Researcher: The target is a winged helix-turn-helix transcriptional regulator from unclassified Theionarchaea, possibly a single domain of it.

Target sequence: MKENQKDFLSVLGRSSTKKILEFLDSHDNVQLDNLTHFATSFTLKRLFQELMEFNLIKCHVQMDDEKKVWYELTEKGTKILHALRELERILRSSHTRVGE

Starting antibody Fv, numbered sequentially along each chain: VH: QVQLQESGPGLVAPSQSLSITCTVSGFSRTSRTVNWVRQPPGKGLEWLGMIRKYGSTSYNSALKSRLSISKDNSKSQVFLKMNSLHTDDTARYYCAREIDPKFAYWGQGTTLTVSS VL: DIVLTQSPASLSASVGETVTITCRASGNIGKFLAWYQQKQGKSPQLLVYSASNLADGVPSRFSGSGSGTQYSLKINSLQPEDFGSYYCQHSLVPPFTFGGGTKLEIK

The two are predicted to dock like this:
């Protein structure tokens, strides 16, 4: 209730969150090691725990040959990403065009 | 194993439209993105676009106005449509899938010739 | 859009030589780069992912390296089956553009 609502907006506002959501939107089989360009392993682990708590991403585990852990956006995560894109689109246009 | 098979008309006249089907067979535990790539004879690879698990798409910027990618999950098929064909669109068309970072699966491709 | 500039466009080499192909990105792609081999008349096959990791079944004479905007594919002790075309592709954000290709021919 209280902590989750406040933390949700804070998590979305971090500099790497949208970039990571964009990457997850466009790729299959994403593992944390694939994302170290965007943030440290420590930061990624914390961020992913928070994103899973909000049901924006989900984790998959495969144990057949060797343990593999990968992530994808949920449908809710996809909707949230679309909303973030729209917010940035509105911000980008405020100086150069008059909105209606 | 996952396999991809492209099928299309082979020969099409200029100004007409192209529709190519990618049929995906075999079980996959991964997300279901599908990419389209083409290769004109004797030339390099050109990425055309993709469709994601939930149906959203991205396209090659130069071809965006002429491209449409859609799918039918019940038939495990992905469709590439291209309008207003020109002879420069003559190429081998591939569908491809990123299943695992260590693997990329490609179909055999299907040749499209645009000629009167 | 990220543009990949691949060089050389063509290369002639003898069996047993070591060759290097380069791929320069117009912006930082954070090691989101793959290398493909394409034999004449065949579909492309993945050689290297994430700039430096060999795909399963790829011989150890292939190696990838690089970061940021500069990437290389190296083939040690060239074998007859290595002749063909090589392409880099980035995978940071769509569009996932390819380099122009390198045709490797036997000298």
């Amino acid at each position: 209730m209280k902590e989750n609502q406040k933390d949700f907006l804070s998590v979305l506002g971090r500099s790497s969150t949208k970039k990571i959501l964009e990457f997850l939107d466009s790729h299959d089989n994403v593992q944390l090691d694939n994302l170290t360009h965007f943030a440290t392993s420590f930061t990624l682990k914390r961020l992913f725990q928070e994103l899973m708590e909000f049901n924006l991403i989900k984790c998959h585990v495969q144990m057949d040959d060797e343990k593999k852990v990968w992530y994808e956006l949920t449908e809710k995560g996809t909707k949230i990403l679309h909303a973030l894109r729209e917010l940035e689109r509105i911000l980008r246009s405020s100086h150069t065009r008059v909105g209606e | 194993q996952v396999q991809l098979q492209e099928s299309g008309p082979g020969l099409v006249a200029p100004s007409q439209s192209l529709s190519i089907t990618c049929t995906v067979s075999g079980f996959s535990r991964t997300s279901r993105t599908v990419n389209w790539v083409r290769q004109p004879p004797g030339k390099g690879l050109e990425w055309l676009g993709m469709i994601r698990k939930y149906g959203s798409t991205s396209y090659n910027s130069a071809l965006k106005s002429r491209l449409s990618i859609s799918k039918d999950n019940s038939k495990s098929q992905v469709f590439l449509k291209m309008n207003s064909l020109h002879t420069d669109d003559t190429a081998r068309y591939y569908c491809a899938r990123e299943i695992d970072p260590k693997f990329a699966y490609w179909g055999q491709g299907t040749t499209l010739t645009v000629s009167s | 859009d990220i543009v990949l500039t691949q060089s050389p466009a063509s290369l002639s080499a003898s069996v047993g030589e070591t060759v290097t192909i380069t791929c320069r990105a117009s912006g930082n792609i954070g090691k989101f780069l793959a290398w493909y081999q394409q034999k004449q008349g065949k579909s492309p096959q993945l050689l290297v992912y994430s700039a430096s990791n060999l795909a399963d079944g790829v011989p150890s004479r292939f190696s990838g390296s690089g970061s940021g905007t500069q990437y290389s594919l190296k083939i040690n002790s060239l074998q007859p089956e290595d002749f063909g075309s090589y392409y880099c592709q980035h995978s940071l954000v769509p569009p996932f553009t390819f380099g122009g290709g390198t045709k490797l021919e036997i000298k």

Modeller: The structures and binding effects are all model predictions, so experiments might show something different.

Researcher: What would you expect from heavy R52→K + K53→R, in CDR-H2? R52 forms a salt bridge with target D25 and hydrogen-bonds to its backbone and to S26. K53 pairs with target E72, near K58.

Modeller: Expect weaker binding. Both salt bridges survive, but K52 loses the hydrogen bonds and sits near the target's positive R85. Arginine's branched tip may matter at 52, though the two replacements can't be separated.

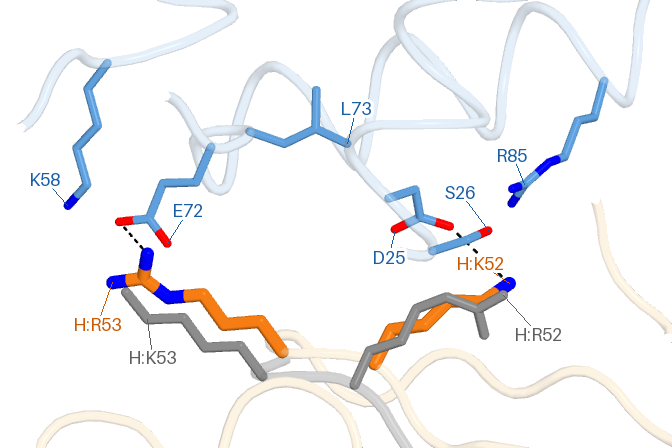
Heavy R52→K + K53→R near target D25, S26, E72 and R85, with old side chains gray, new ones orange and target residues blue. Each close-up shows one of several predicted models, with close polar atoms joined by dashes; a bond that most other predictions lack is treated as absent in the text.

Researcher: Does heavy R52→Y alone, at that contact with target D25 and S26, hurt binding?

Modeller: Yes, predicted binding falls sharply. No reliable bound arrangement emerges, so there are no new contacts to read. Tyrosine cannot form the salt bridge, which plausibly contributes.

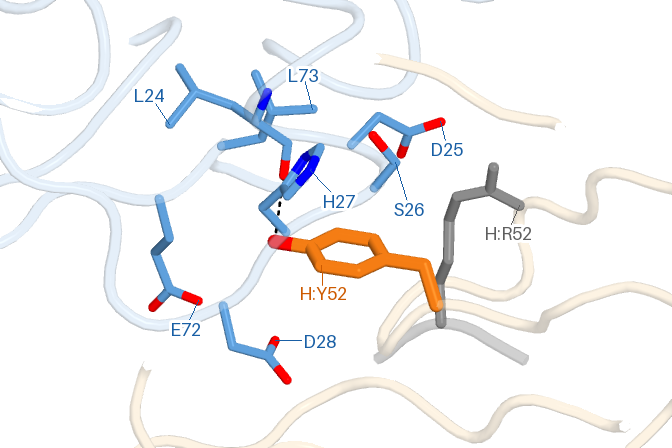
Heavy R52→Y beside target D25, S26 and E72.

Researcher: Suppose we introduce heavy T33→I in CDR-H1, where threonine hydrogen-bonds to target D28 through both side chain and backbone. What happens?

Modeller: Predicted binding increases, and this becomes the working design. Isoleucine keeps the backbone bond and lies against target S26, H27 and D28. The broader fit apparently outweighs the lost hydroxyl.

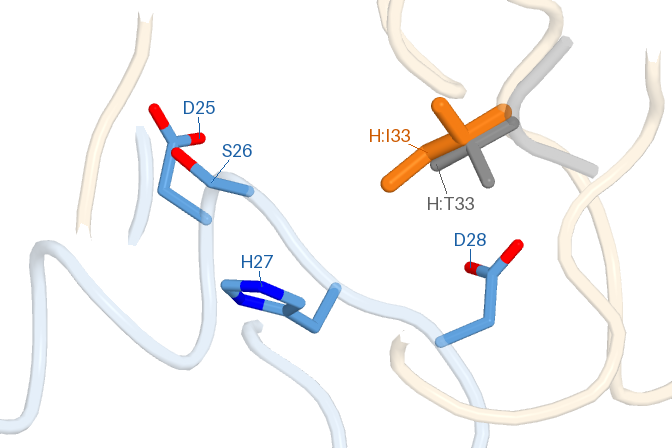
Heavy T33→I beside target S26, H27 and D28.

Researcher: What would you expect from light F96→S? This CDR-L3 ring rests against target H27.

Modeller: Expect weaker binding, so F96 stays. Serine makes no lasting contact, and light F32 loses touch with target H37. Such a small side chain probably leaves a gap beside H27.

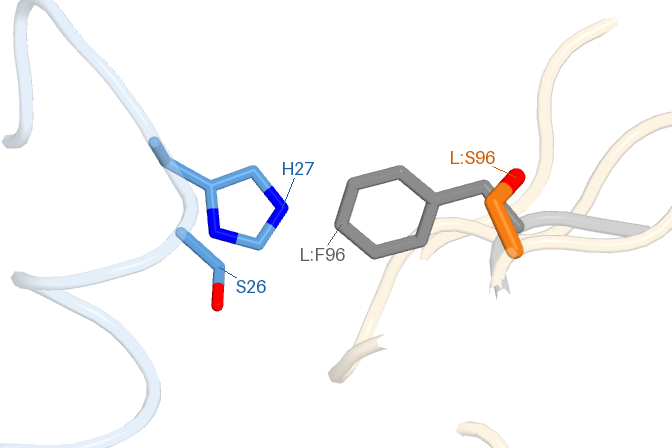
Light F96→S near target S26 and H27.

Researcher: Does light L92→Y hurt? The leucine, also in CDR-L3, touches target F38.

Modeller: No, predicted binding is essentially unchanged, and the working design keeps leucine. Tyrosine also meets F38, while heavy I99 loses its backbone bond to target N29. Either side chain seems to cover F38 adequately.

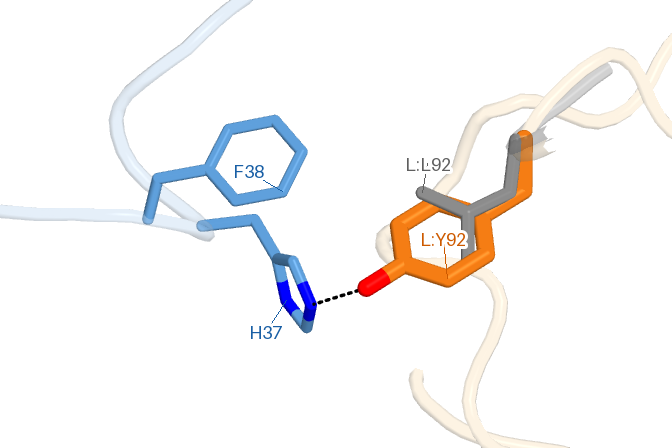
Light L92→Y beside target H37 and F38.

Researcher: What happens with heavy Y54→N, where the CDR-H2 tyrosine lies against target T74 and E75?

Modeller: Modelled binding stays put, and we retain tyrosine. Asparagine only grazes target T78, while heavy K53 is no longer close to the target's positive K58. Either the ring contributes little, or reduced repulsion offsets its loss.

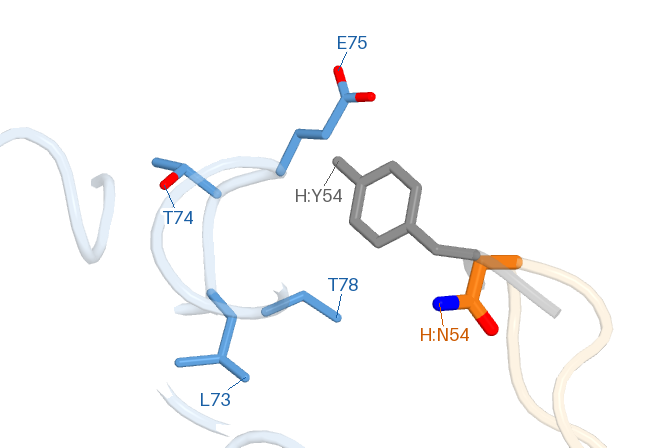
Heavy Y54→N near target T74, E75 and T78.

Researcher: What would you expect from heavy I33→Y, given isoleucine's fit along target S26, H27 and D28?

Modeller: Expect weaker binding, so isoleucine remains. Tyrosine touches the same residues, but the backbone bond to D28 disappears. The larger ring may push the two loops out of alignment.

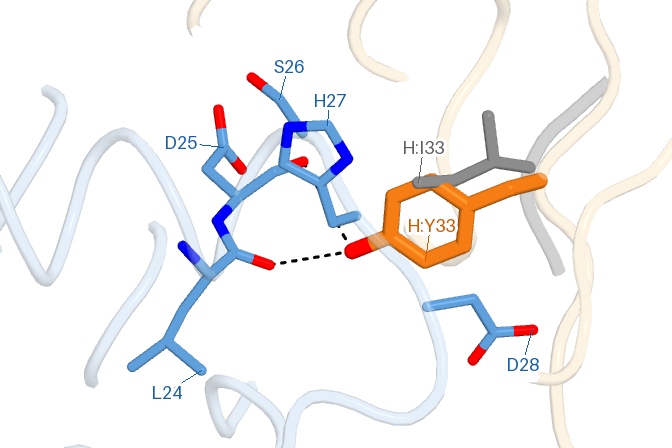
Heavy I33→Y beside target S26, H27 and D28.

Researcher: Does heavy P101→L in CDR-H3 hurt? The proline just brushes target N34.

Modeller: No, it is predicted to help, and it joins the working design. Leucine reaches target F23, H27 and N34, probably filling space that proline leaves open. A hydrogen bond to target N29 now comes from heavy D100 rather than heavy I99.

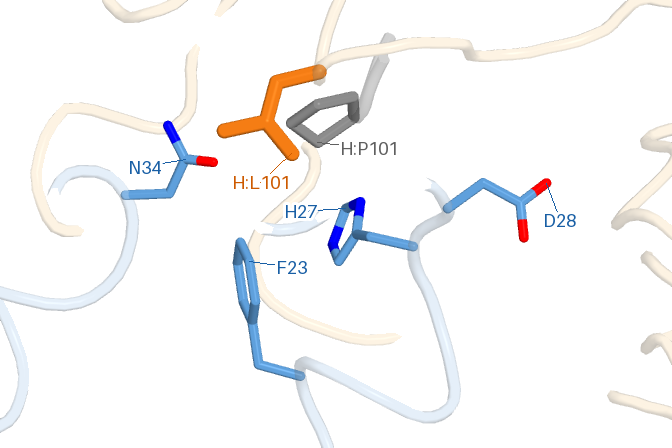
Heavy P101→L among target F23, H27 and N34.

Researcher: Next door, heavy D100 has that bond to target N29 and a salt bridge with K68. What happens with D100→S?

Modeller: Predicted binding holds steady, leaving the working design as it is. The salt bridge goes, but serine hydrogen-bonds to the backbones of target D28 and N29, and heavy I99 settles against N29. These contacts may compensate.

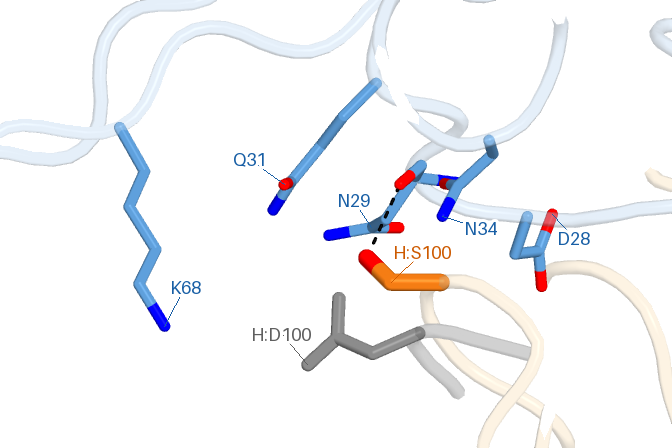
Heavy D100→S near target D28, N29 and K68.

Researcher: What would you expect if heavy D100→G removes the side chain facing target N29 and K68 altogether?

Modeller: Expect roughly unchanged binding, so aspartate stays. Glycine bonds backbone to backbone with target D28, heavy I99 again meets N29, and heavy R52 gains a bond to target S26. The charge at 100 looks dispensable.

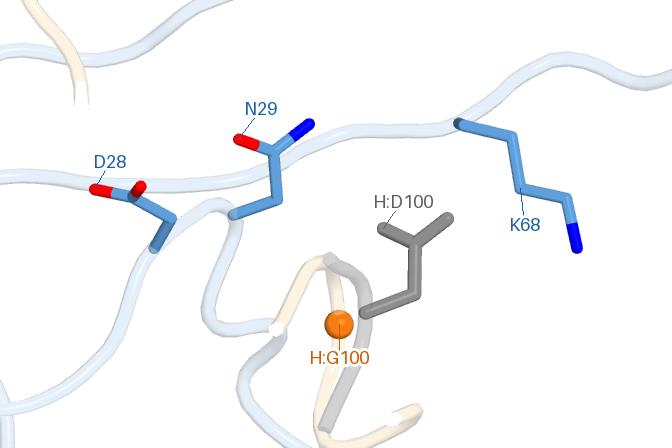
Heavy D100→G near target D28, N29 and K68.

Researcher: Does heavy L101→N + light F96→I hurt? Both original residues touch target H27, and the leucine also reaches F23 and N34.

Modeller: Yes, predicted binding drops steeply, and neither is kept. N101 retains only H27, I96 has no persistent contact, and heavy D100 loses its partners. New CDR-H1 bonds to target D28 don't make up for it. Stripping hydrophobic cover from around H27 is a likely cause, though each replacement's share is unknown.

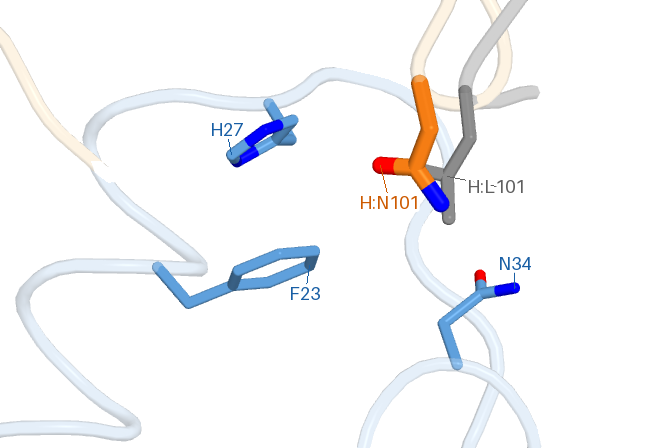
Heavy L101→N near target F23, H27 and N34.

Researcher: What happens with heavy E98→D + D100→N in CDR-H3? E98 touches and hydrogen-bonds to target H27, while D100 engages target N29 and K68.

Modeller: Computed binding stays about level, so neither carries forward. The shorter D98 keeps the bond but not the close packing. N100 hydrogen-bonds to target D28, N29 and N34 and touches Q31. Extra polar contacts may yield little because they replace bonds to water.

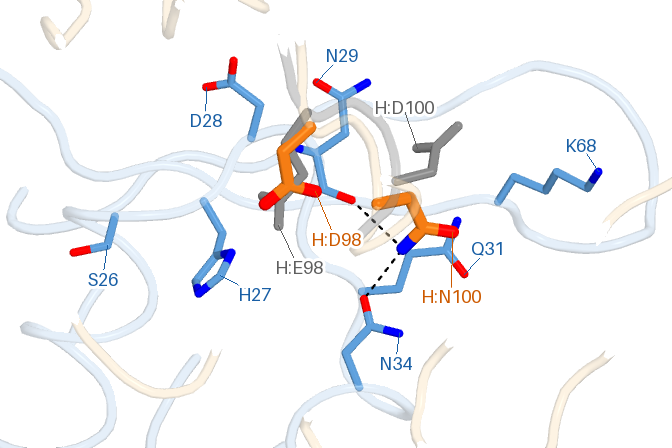
Heavy E98→D + D100→N near target H27, D28, N29, Q31 and N34.

Researcher: What would you expect from heavy D100→F + light S91→Y? The aspartate still contacts target N29 and K68, and the CDR-L3 serine's backbone bonds to target H27.

Modeller: Expect stronger binding, and both enter the working design. F100 lies against target N29, Q31, K68 and W70, with a backbone bond to N29. Y91 keeps its backbone bond and adds packing against H27, while heavy S31 and R32 gain bonds to target D28. The rings probably bury more surface, but neither can be credited alone.

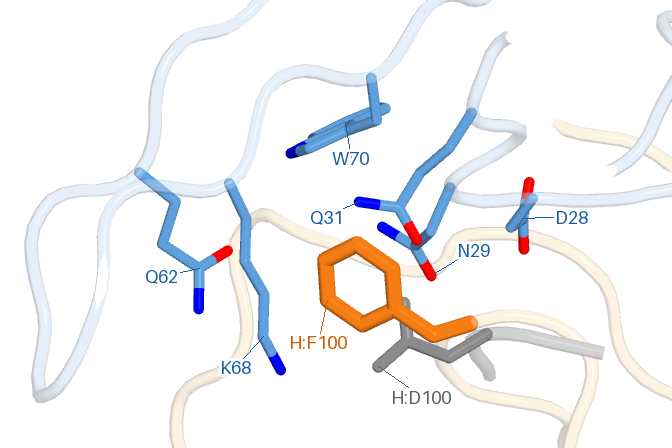
Heavy D100→F among target N29, Q31, K68 and W70.

Researcher: Does heavy S56→D hurt? This CDR-H2 serine has no consistent contact with the target.

Modeller: No, predicted binding is much the same, and serine stays. Aspartate touches and hydrogen-bonds to target H82, and heavy R52 picks up a bond to target S26. The new contacts don't explain the flat result.

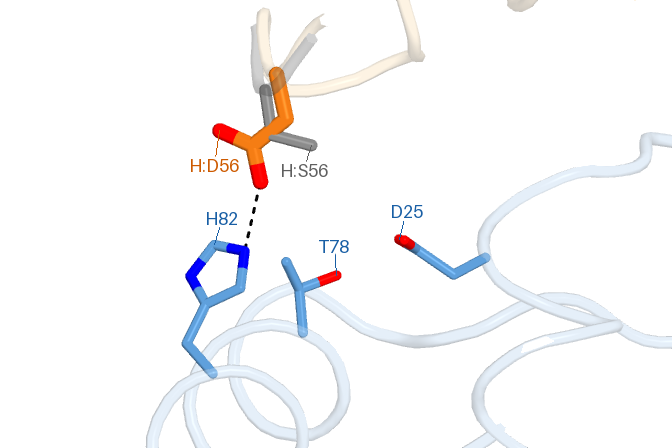
Heavy S56→D near target T78 and H82.

Researcher: What happens with heavy I33→V + L101→F? I33 spans target S26, H27 and D28, and L101 now touches target F23, H27, V30 and N34.

Modeller: Predicted binding decreases, so both are dropped. F101 keeps leucine's partners, but V33 reaches only D28. Heavy S31 and R32 lose their bonds to D28, although heavy R97 gains a salt bridge there. Valine's shorter reach would echo threonine's, but the ring could also be responsible.

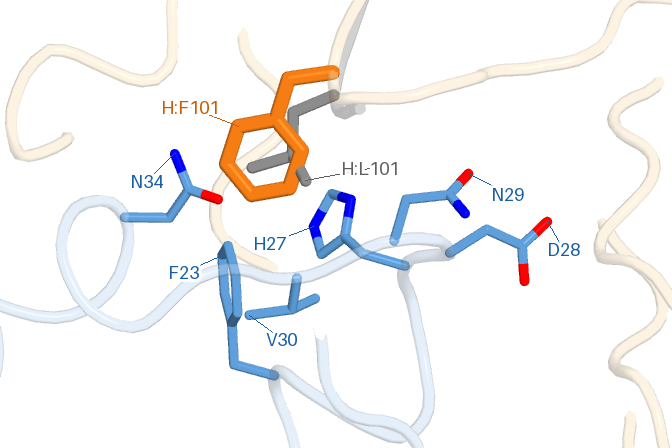
Heavy L101→F among target F23, H27, V30 and N34.

Researcher: Which design comes out best overall?

Modeller: The one carrying heavy T33→I + D100→F + P101→L + light S91→Y. It is predicted to bind far better than the start, with a confidently modelled interface.

Its sequence is: VH: QVQLQESGPGLVAPSQSLSITCTVSGFSRTSRIVNWVRQPPGKGLEWLGMIRKYGSTSYNSALKSRLSISKDNSKSQVFLKMNSLHTDDTARYYCAREIFLKFAYWGQGTTLTVSS VL: DIVLTQSPASLSASVGETVTITCRASGNIGKFLAWYQQKQGKSPQLLVYSASNLADGVPSRFSGSGSGTQYSLKINSLQPEDFGSYYCQHYLVPPFTFGGGTKLEIK

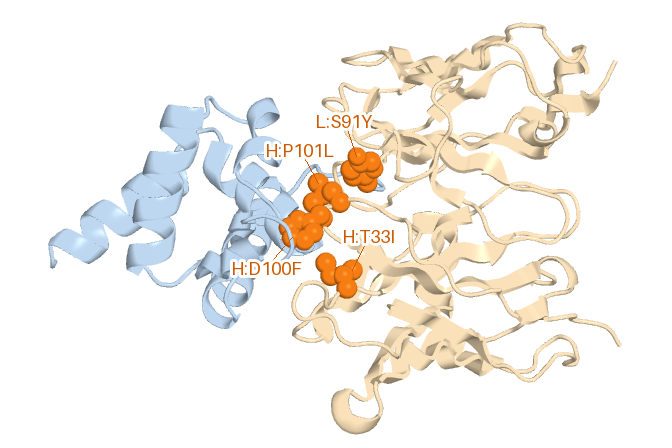
The final complex, with the target pale blue, the binder pale orange and side chains that differ from the start as orange spheres.

Researcher: What does this target want from a binder?

Modeller: The predictions favor a close, largely hydrophobic fit around the target's stretch from S26 to N29. Target H27 is surrounded by heavy I33, E98 and L101 and light Y91 and F96, while CDR-H1 hydrogen-bonds to target D28. Heavy 33 does best with isoleucine, heavy 101 with leucine reaching target F23, and light 96 with its aromatic ring. Rings at heavy 100, toward target W70, and light 91 are favored as a pair.

On the polar side, the predictions favor arginine at heavy 52 against target D25, with heavy K53 retained opposite target E72. Heavy 54 and 56 and light 92 tolerate the replacements tried.

They argue against tyrosine at heavy 33 or 52, and against shrinking the side chains around target H27. Extra hydrogen bonds from heavy 56 or 100 bring no clear predicted gain.